User: The target is a putative pre-16S rRNA nuclease from the unclassified Microgenomates group: MRVLLGVDFGLKRVGLALARGELAEPWKVVELKKAVGEIARGADREGIEAIVVGLSEGAMARATREFARDINKKVGLPVFFQDETLSSQEMKEKLRQLPLKKRRGAIDHYVAAAVLQDFIDSRSSSRPTGVSHSTLDE
The starting binder is a nanobody: QVQLVESGGGLVQPGGSLRLSCVASGFTSSDYIDNWFRQAPGKEREFVAGVFVKTDRTYYADSVKGRFTVSRDDAKNTVYLQMNSLKPEDTGVYYCKRYDFDDGESLWGQGTQVTVSS

Predicted structure:
């Protein structure tokens, strides 16, 4: 089973999640300026083979795509985008209702886990239908 | 001064082999990844293979898995790319790149040409 990293990009902090099987788990939150190095260090130590970055259209989309390109150019790992679903957006909204202290420090890696879980679930659902396909790309 | 120098490129027939070398000098970092990238004319550089310094864990682009092997020799501060079963689509300039996890900097070599043609 491939080891996957989930990423919730933000302008100040980046949330990280890991999946070693079919369950994504929150991992840690890092400062943006250190994020690519910490992702690279995690790829080394945790055996990460692919990176899933949450993407929603809007104000953050360009910066998110630039961050993903930077990861790929520096580390060389494949990067996939996961379009944020209503369930992922509902998770973000629930977490944003927590006290501000919890929101700023505690939620980014849970959001990353939700994004990664959606990616995992969508790949499992679409692959068994008997449709000819590429591996993890759509 | 800090530099990466590639060598070992050349002209080879399909099915042939080449071994590229990348010698690193002037580095003081202990936490990095060494990568090989390639660039065909008119295309963007693409990842080929990489090796992490701490664990020697290796990663490969799908297009080269099973044919290429990346390795390191710490005593010589050298990264190798063994390329077997070469195909015309492997043609391009091959670059060595080191990304330092602590300072966030990347350094590229100047590249070595690999041409696979009958």
């Amino acid at each position: 089973m491939r080891v996957l990293l989930g990423v919730d990009f933000g302008l100040k902090r980046v949330g990280l999640a890991l999946a070693r099987g079919e369950l994504a788990e929150p991992w840690k939150v890092v400062e943006l300026k250190k994020a690519v190095g910490e992702i690279a260090r995690g790829a080394d130590r945790e055996g990460i083979e692919a990176i899933v970055v949450g993407l929603s259209e809007g104000a953050m989309a360009r910066a998110t795509r630039e961050f993903a390109r930077d990861i790929n150019k520096k580390v060389g790992l494949p990067v996939f985008f996961q379009d944020e679903t209503l369930s992922s957006q509902e998770m973000k909204e629930k977490l944003r209702q927590l006290p501000l202290k919890k929101r700023r420090g505690a939620i980014d890696h849970y959001v990353a886990a939700a994004v990664l879980q959606d990616f995992i679930d969508s790949r499992s659902s679409s692959r068994p239908t008997g449709v000819s396909h590429s591996t993890l790309d759509e | 001064q800090v530099q990466l120098v590639e060598s070992g490129g050349g002209l080879v027939q399909p099915g042939g082999s080449l071994r590229l070398s990348c010698v690193a000098s002037g580095f003081t970092s202990s936490d990095y990844i060494d990568n090989w990238f390639r660039q065909a004319p008119g295309k963007e550089r693409e990842f080929v293979a990489g090796v992490f310094v701490k664990t020697d864990r290796t990663y490969y682009a799908d297009s080269v898995k099973g044919r290429f092997t990346v390795s390191r020799d710490d005593a010589k501060n050298t990264v190798y790319l063994q390329m077997n079963s070469l195909k015309p689509e492997d043609t391009g300039v091959y670059y060595c790149k080191r990304y330092d996890f602590d300072d966030g900097e990347s350094l590229w070599g100047q590249g070595t040409q690999v041409t696979v043609s009958s």
Where does it sit?

Reply: It covers the target's helical stretches V36–R45 and K73–V75, plus the loops following each. Every structure and binding outcome here comes from modelling, not measurement. Numbering is sequential, not by an antibody scheme. Each variant makes substitutions in the template, the best binder so far.

User: Binder F52 in CDR2 rests on target A43 and D44. Y99 in CDR3 lies against target V36, G37, A40 and K74, hydrogen-bonding to G37's backbone. Rate F52→W + Y99→F for predicted binding: helps, hurts, or neutral?

Reply: Hurts greatly. No reliable pose emerges. Extra bulk or the missing hydroxyl could be responsible.

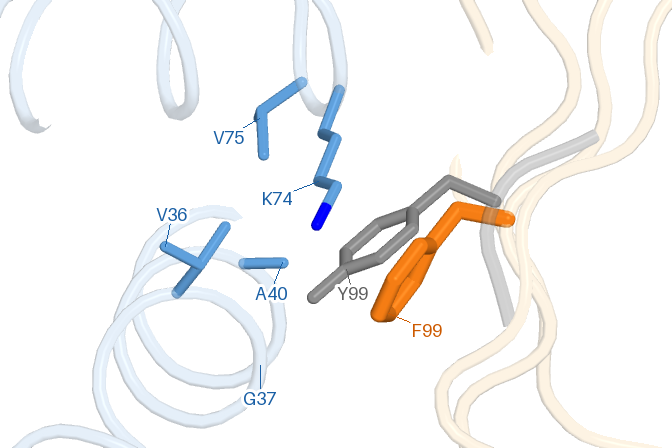
Y99→F overlaid on the template's pose near target G37 and K74, with the old side chain gray, the new orange and the target blue. The close-ups each come from a single predicted structure, whose polar contacts are dashed; the discussion ignores those that don't recur across predictions.

User: Is modelled complex formation favoured or disfavoured by Y99→L alone, at that same spot?

Reply: Strongly disfavoured. The binder's placement becomes uncertain. Tyrosine probably suits this site because its ring covers the helix beside target G37 while its hydroxyl reaches the backbone.

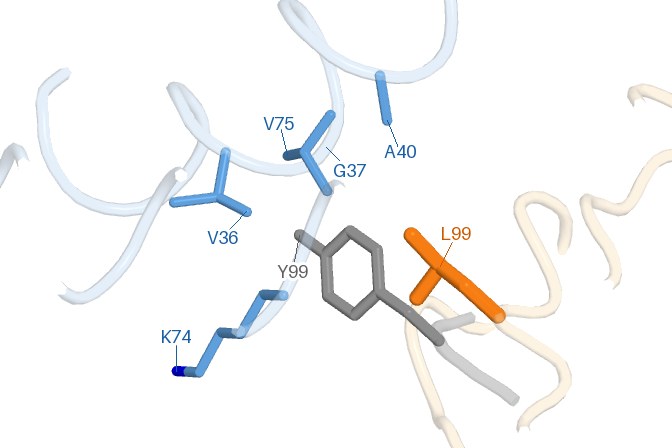
Y99→L beside target V36, G37, A40 and K74.

User: Binder Y59 in CDR2 touches target L77 and bonds to I48's backbone. Does F52→N + Y59→N reduce predicted affinity?

Reply: Yes, sharply, leaving no dependable pose. Two small amides probably cannot replace the packing of two rings.

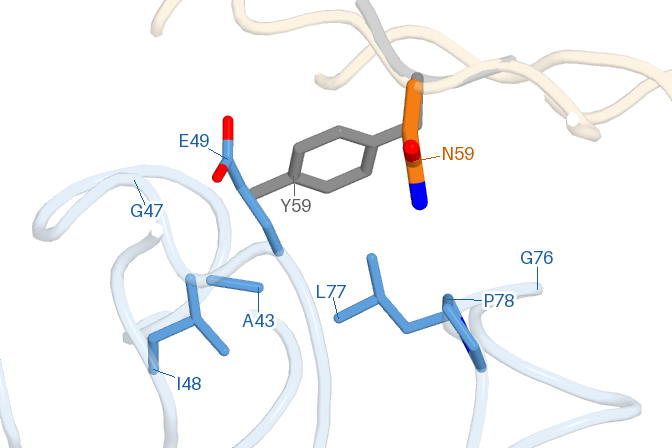
Y59→N overlaid on the template's pose near target I48 and L77.

User: Binder D102 in CDR3 forms a salt bridge with target R41. Evaluate the effect of F52→Y + D102→G on affinity.

Reply: Predicted affinity decreases greatly. The new contacts are unclear; losing the charge pair or adding a hydroxyl near target A43 and D44 might explain it.

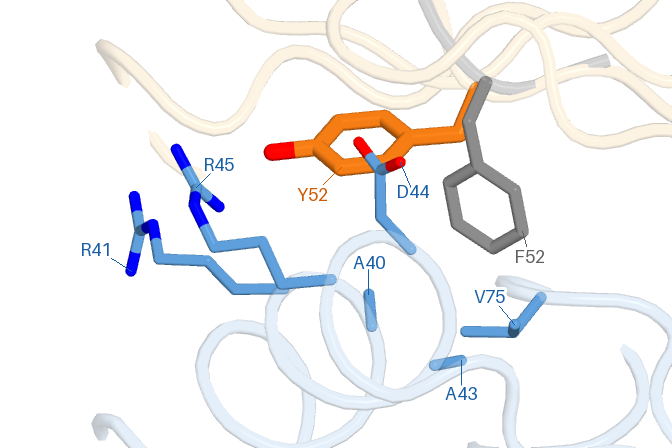
F52→Y overlaid on the template's pose near target A43 and D44.

User: Y99→W + D102→L alters the partners of target G37 and R41. Label it a predicted gain, loss, or neutral.

Reply: A large loss, without a trustworthy pose. Tryptophan may not reproduce tyrosine's bonding geometry, and leucine cannot form a salt bridge. The starting design remains the template.

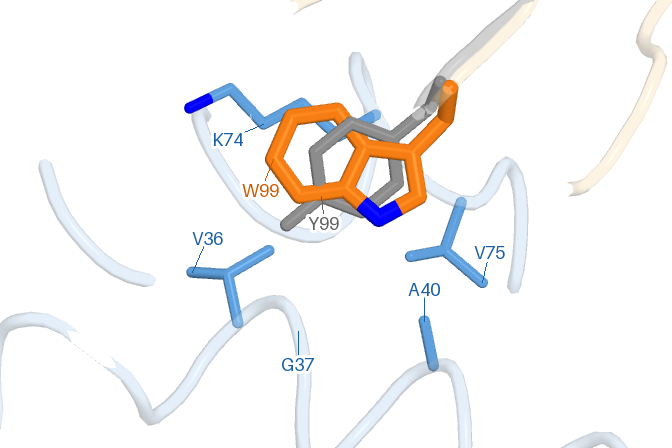
Y99→W overlaid on the template's pose near target G37, A40 and K74.

User: In CDR3, F101 leans on target A40 and R41, while S106 grazes target K74. Does F101→A + S106→E help, hurt, or leave predicted binding unchanged?

Reply: It helps greatly and becomes the template. Binder A101 touches target G37 and R41, bonding to R41 through its own backbone, and E106 lies against target K74. Binder D31, I33 and K54 gain packing against target R41, A40 and D44, respectively. Binder D31 is no longer close to like-charged target D44, though binder N35 and R57 lose bonds to target K74 and D44.

Removing the ring may let the loops settle closer, and glutamate suits a lysine-bearing patch, but their contributions cannot be separated.

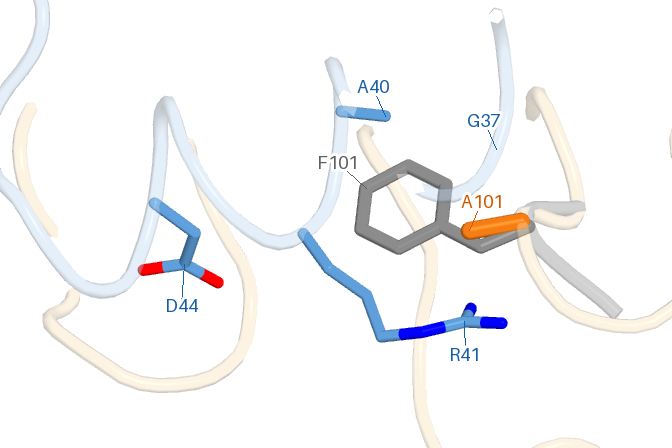
F101→A beside target G37, A40 and R41.

User: Binder R57 in CDR2 now bonds to the backbones of target A43 and I48 and touches G47. Is modelled complex formation favoured or disfavoured by R57→L + E106→Y?

Reply: Heavily disfavoured, with no convincing placement. Leucine cannot supply arginine's hydrogen bonds, and tyrosine removes the negative charge beside target K74; either could matter.

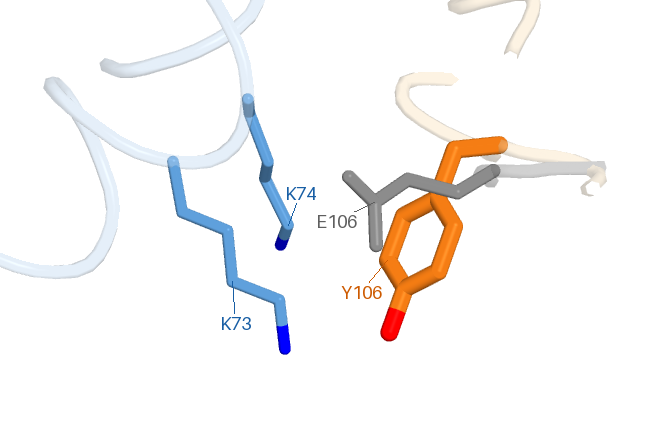
E106→Y overlaid on the template's pose near target K73 and K74.

User: Binder F52 now touches target A43, D44 and L77, while Y99 keeps its original contacts. Does F52→L + Y99→L reduce expected affinity?

Reply: Yes, severely. The pose is unresolved. Y99→L is already damaging alone, so this says little about leucine at binder position 52.

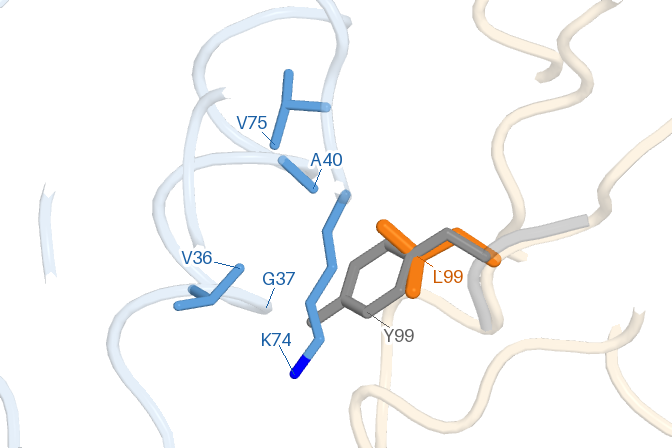
Y99→L overlaid on the template's pose near target V36, G37 and A40.

User: Binder N35 in CDR1 only brushes target K74 and V75. Evaluate the effect of N35→S.

Reply: Predicted affinity increases, and S35 joins the template. Serine makes no persistent target contact, so the contacts do not explain the improvement.

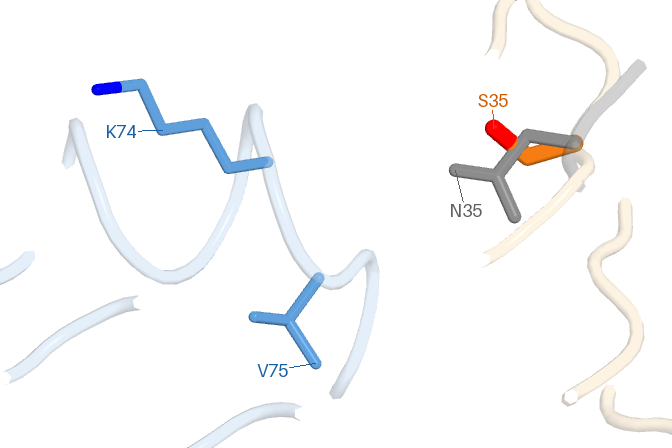
N35→S beside target K74 and V75.

User: Binder Y99 bonds to target G37, while A101 touches that glycine and bonds to target R41. Label Y99→F + A101→F as gain, loss, or neutral.

Reply: A large predicted loss. Binder F99 retains the packing but loses the hydrogen bond. F101 covers target G37, A40 and R41 without the backbone bond, and the packing gained by binder D31, I33 and K54 disappears. This fits a useful hydroxyl at 99 and obstructive bulk at 101, without isolating either.

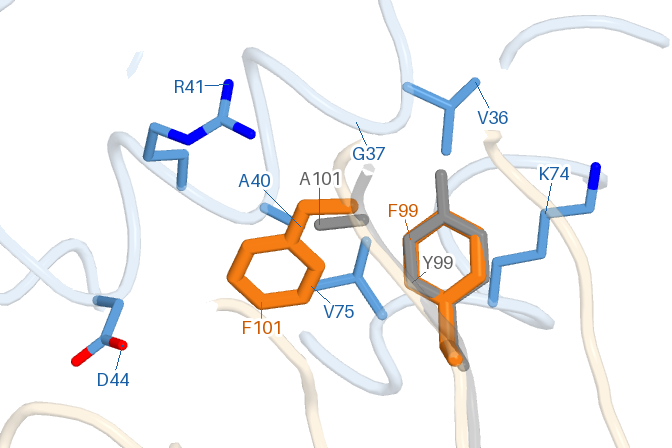
Y99→F + A101→F beside target G37, A40, R41 and K74.

User: Binder V53 in CDR2 scarcely reaches target D44, and R57 holds the target backbone at A43 and I48. Rate V53→A + R57→K for predicted binding.

Reply: Hurts badly, and no pose is credible. Lysine keeps the charge but may not bridge two backbone sites as arginine's branched tip does. The alanine could also contribute.

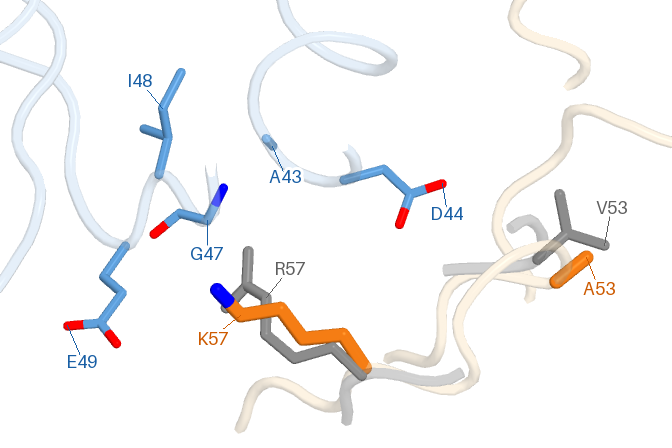
V53→A + R57→K beside target A43, D44, G47 and I48.

User: Binder G104 in CDR3 has marginal contact with target K74. Is complex formation favoured or disfavoured by G104→Q?

Reply: Neither; predicted formation is about the same, so the template keeps glycine. Glutamine bonds to the backbones of target K33, V36 and G37 and touches K34 and G37. The cost of ordering and desolvating it may offset those contacts.

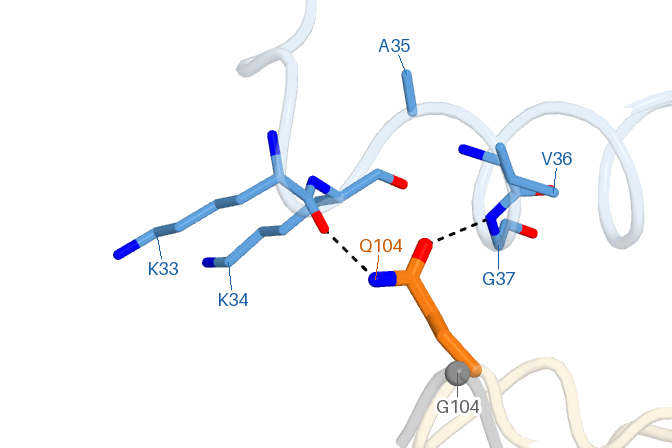
G104→Q beside target K33, K34, V36 and G37.

User: Does R57→K + D102→G, replacing the partners of the target's A43 and I48 backbones and R41 side chain, reduce predicted affinity?

Reply: Yes, it reduces it. The binder adopts a different pose, with K57 against target M91 and G102 lacking a stable contact. Changing both polar anchors may undermine the original arrangement.

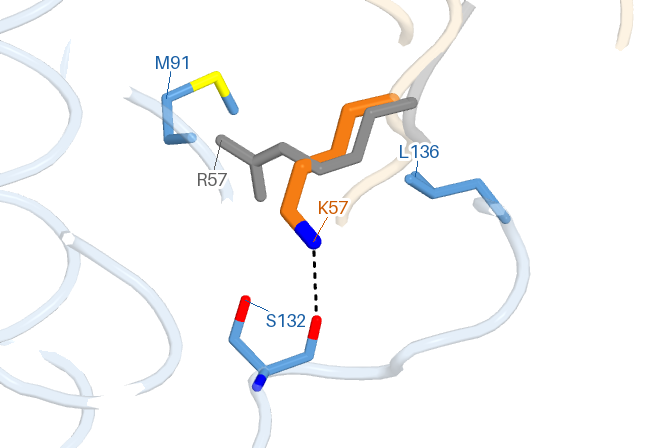
R57→K with the template overlaid on the variant's pose, near target M91, S132 and L136.

User: Binder D31 in CDR1 pairs with target R41. Y59 now lies along target V75, G76 and L77, bonding to V75's backbone. Evaluate D31→Q + Y59→G.

Reply: Computed affinity decreases steeply, with no reliable complex. Losing the salt bridge, the tyrosine's hold on the loop, or both is the likely cause.

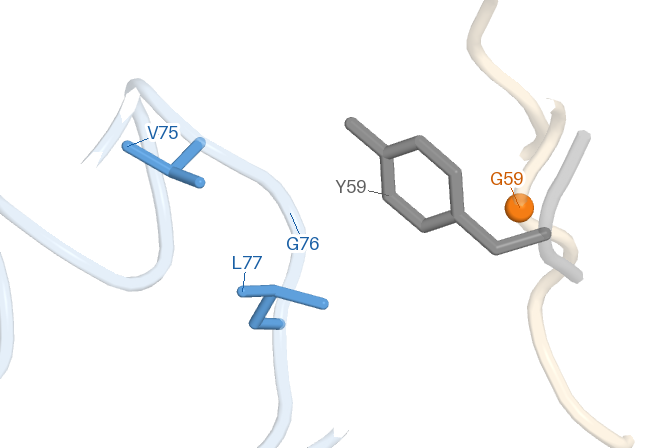
Y59→G beside target V75, G76 and L77.

User: Binder V53 and G104 still only skim target D44 and K74, respectively. Label V53→S + G104→Q as gain, loss, or neutral.

Reply: A predicted gain, and both enter the template. Binder S53 bonds through its backbone to target D44. Q104 bonds to the backbones of target K33 and G37 and rests against K34 and G37. Meanwhile, binder A101 loses its bond to target R41, and D31 again approaches target D44.

Since G104→Q alone is neutral, serine appears to make the difference, by itself or together with glutamine, perhaps by letting CDR2 adjust.

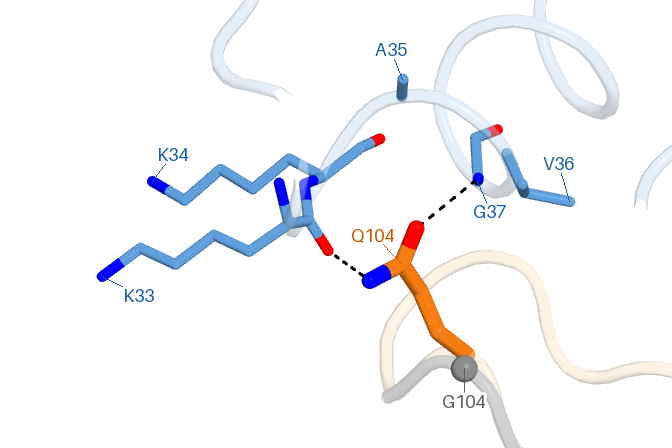
G104→Q beside target K33, K34 and G37.

User: Which design is best overall?

Reply: The one carrying N35→S + V53→S + F101→A + G104→Q + S106→E, with a confidently modelled interface and far better predicted binding than the start: QVQLVESGGGLVQPGGSLRLSCVASGFTSSDYIDSWFRQAPGKEREFVAGVFSKTDRTYYADSVKGRFTVSRDDAKNTVYLQMNSLKPEDTGVYYCKRYDADDQEELWGQGTQVTVSS

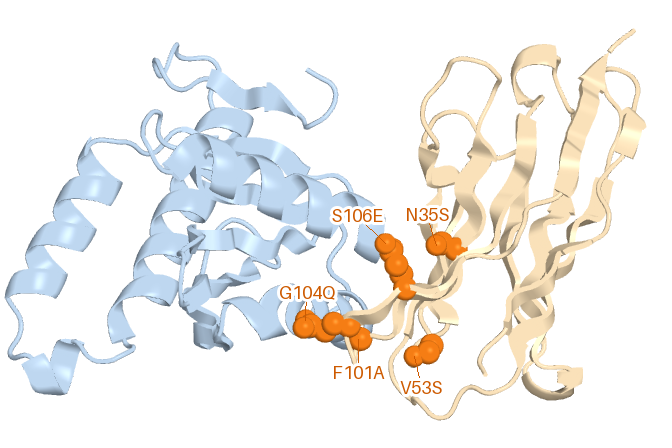
The whole final complex, with the target pale blue, the binder pale orange and side chains that differ from the start as orange spheres.

User: What does this target want from a binder?

Reply: The predictions favour side chains that pack against its surface and hydrogen-bond to its exposed backbone. Binder Y99 is the clearest case. F52, R57 and Y59 also appear worth keeping, although their evidence comes from paired substitutions.

They also favour acidic residues facing the target's basic ones: in the final model, binder D31 pairs with target R41 and R45, D102 with target R41, and E106 with target K73. Small residues suit binder positions 35, 53 and 101, while glutamine at 104 is tolerated without helping alone.

The predictions argue against replacing binder Y99, stripping those acidic groups or crowding position 101. Even conservative exchanges, such as arginine to lysine at 57 or one aromatic for another at 52, appear only in variants predicted to bind worse.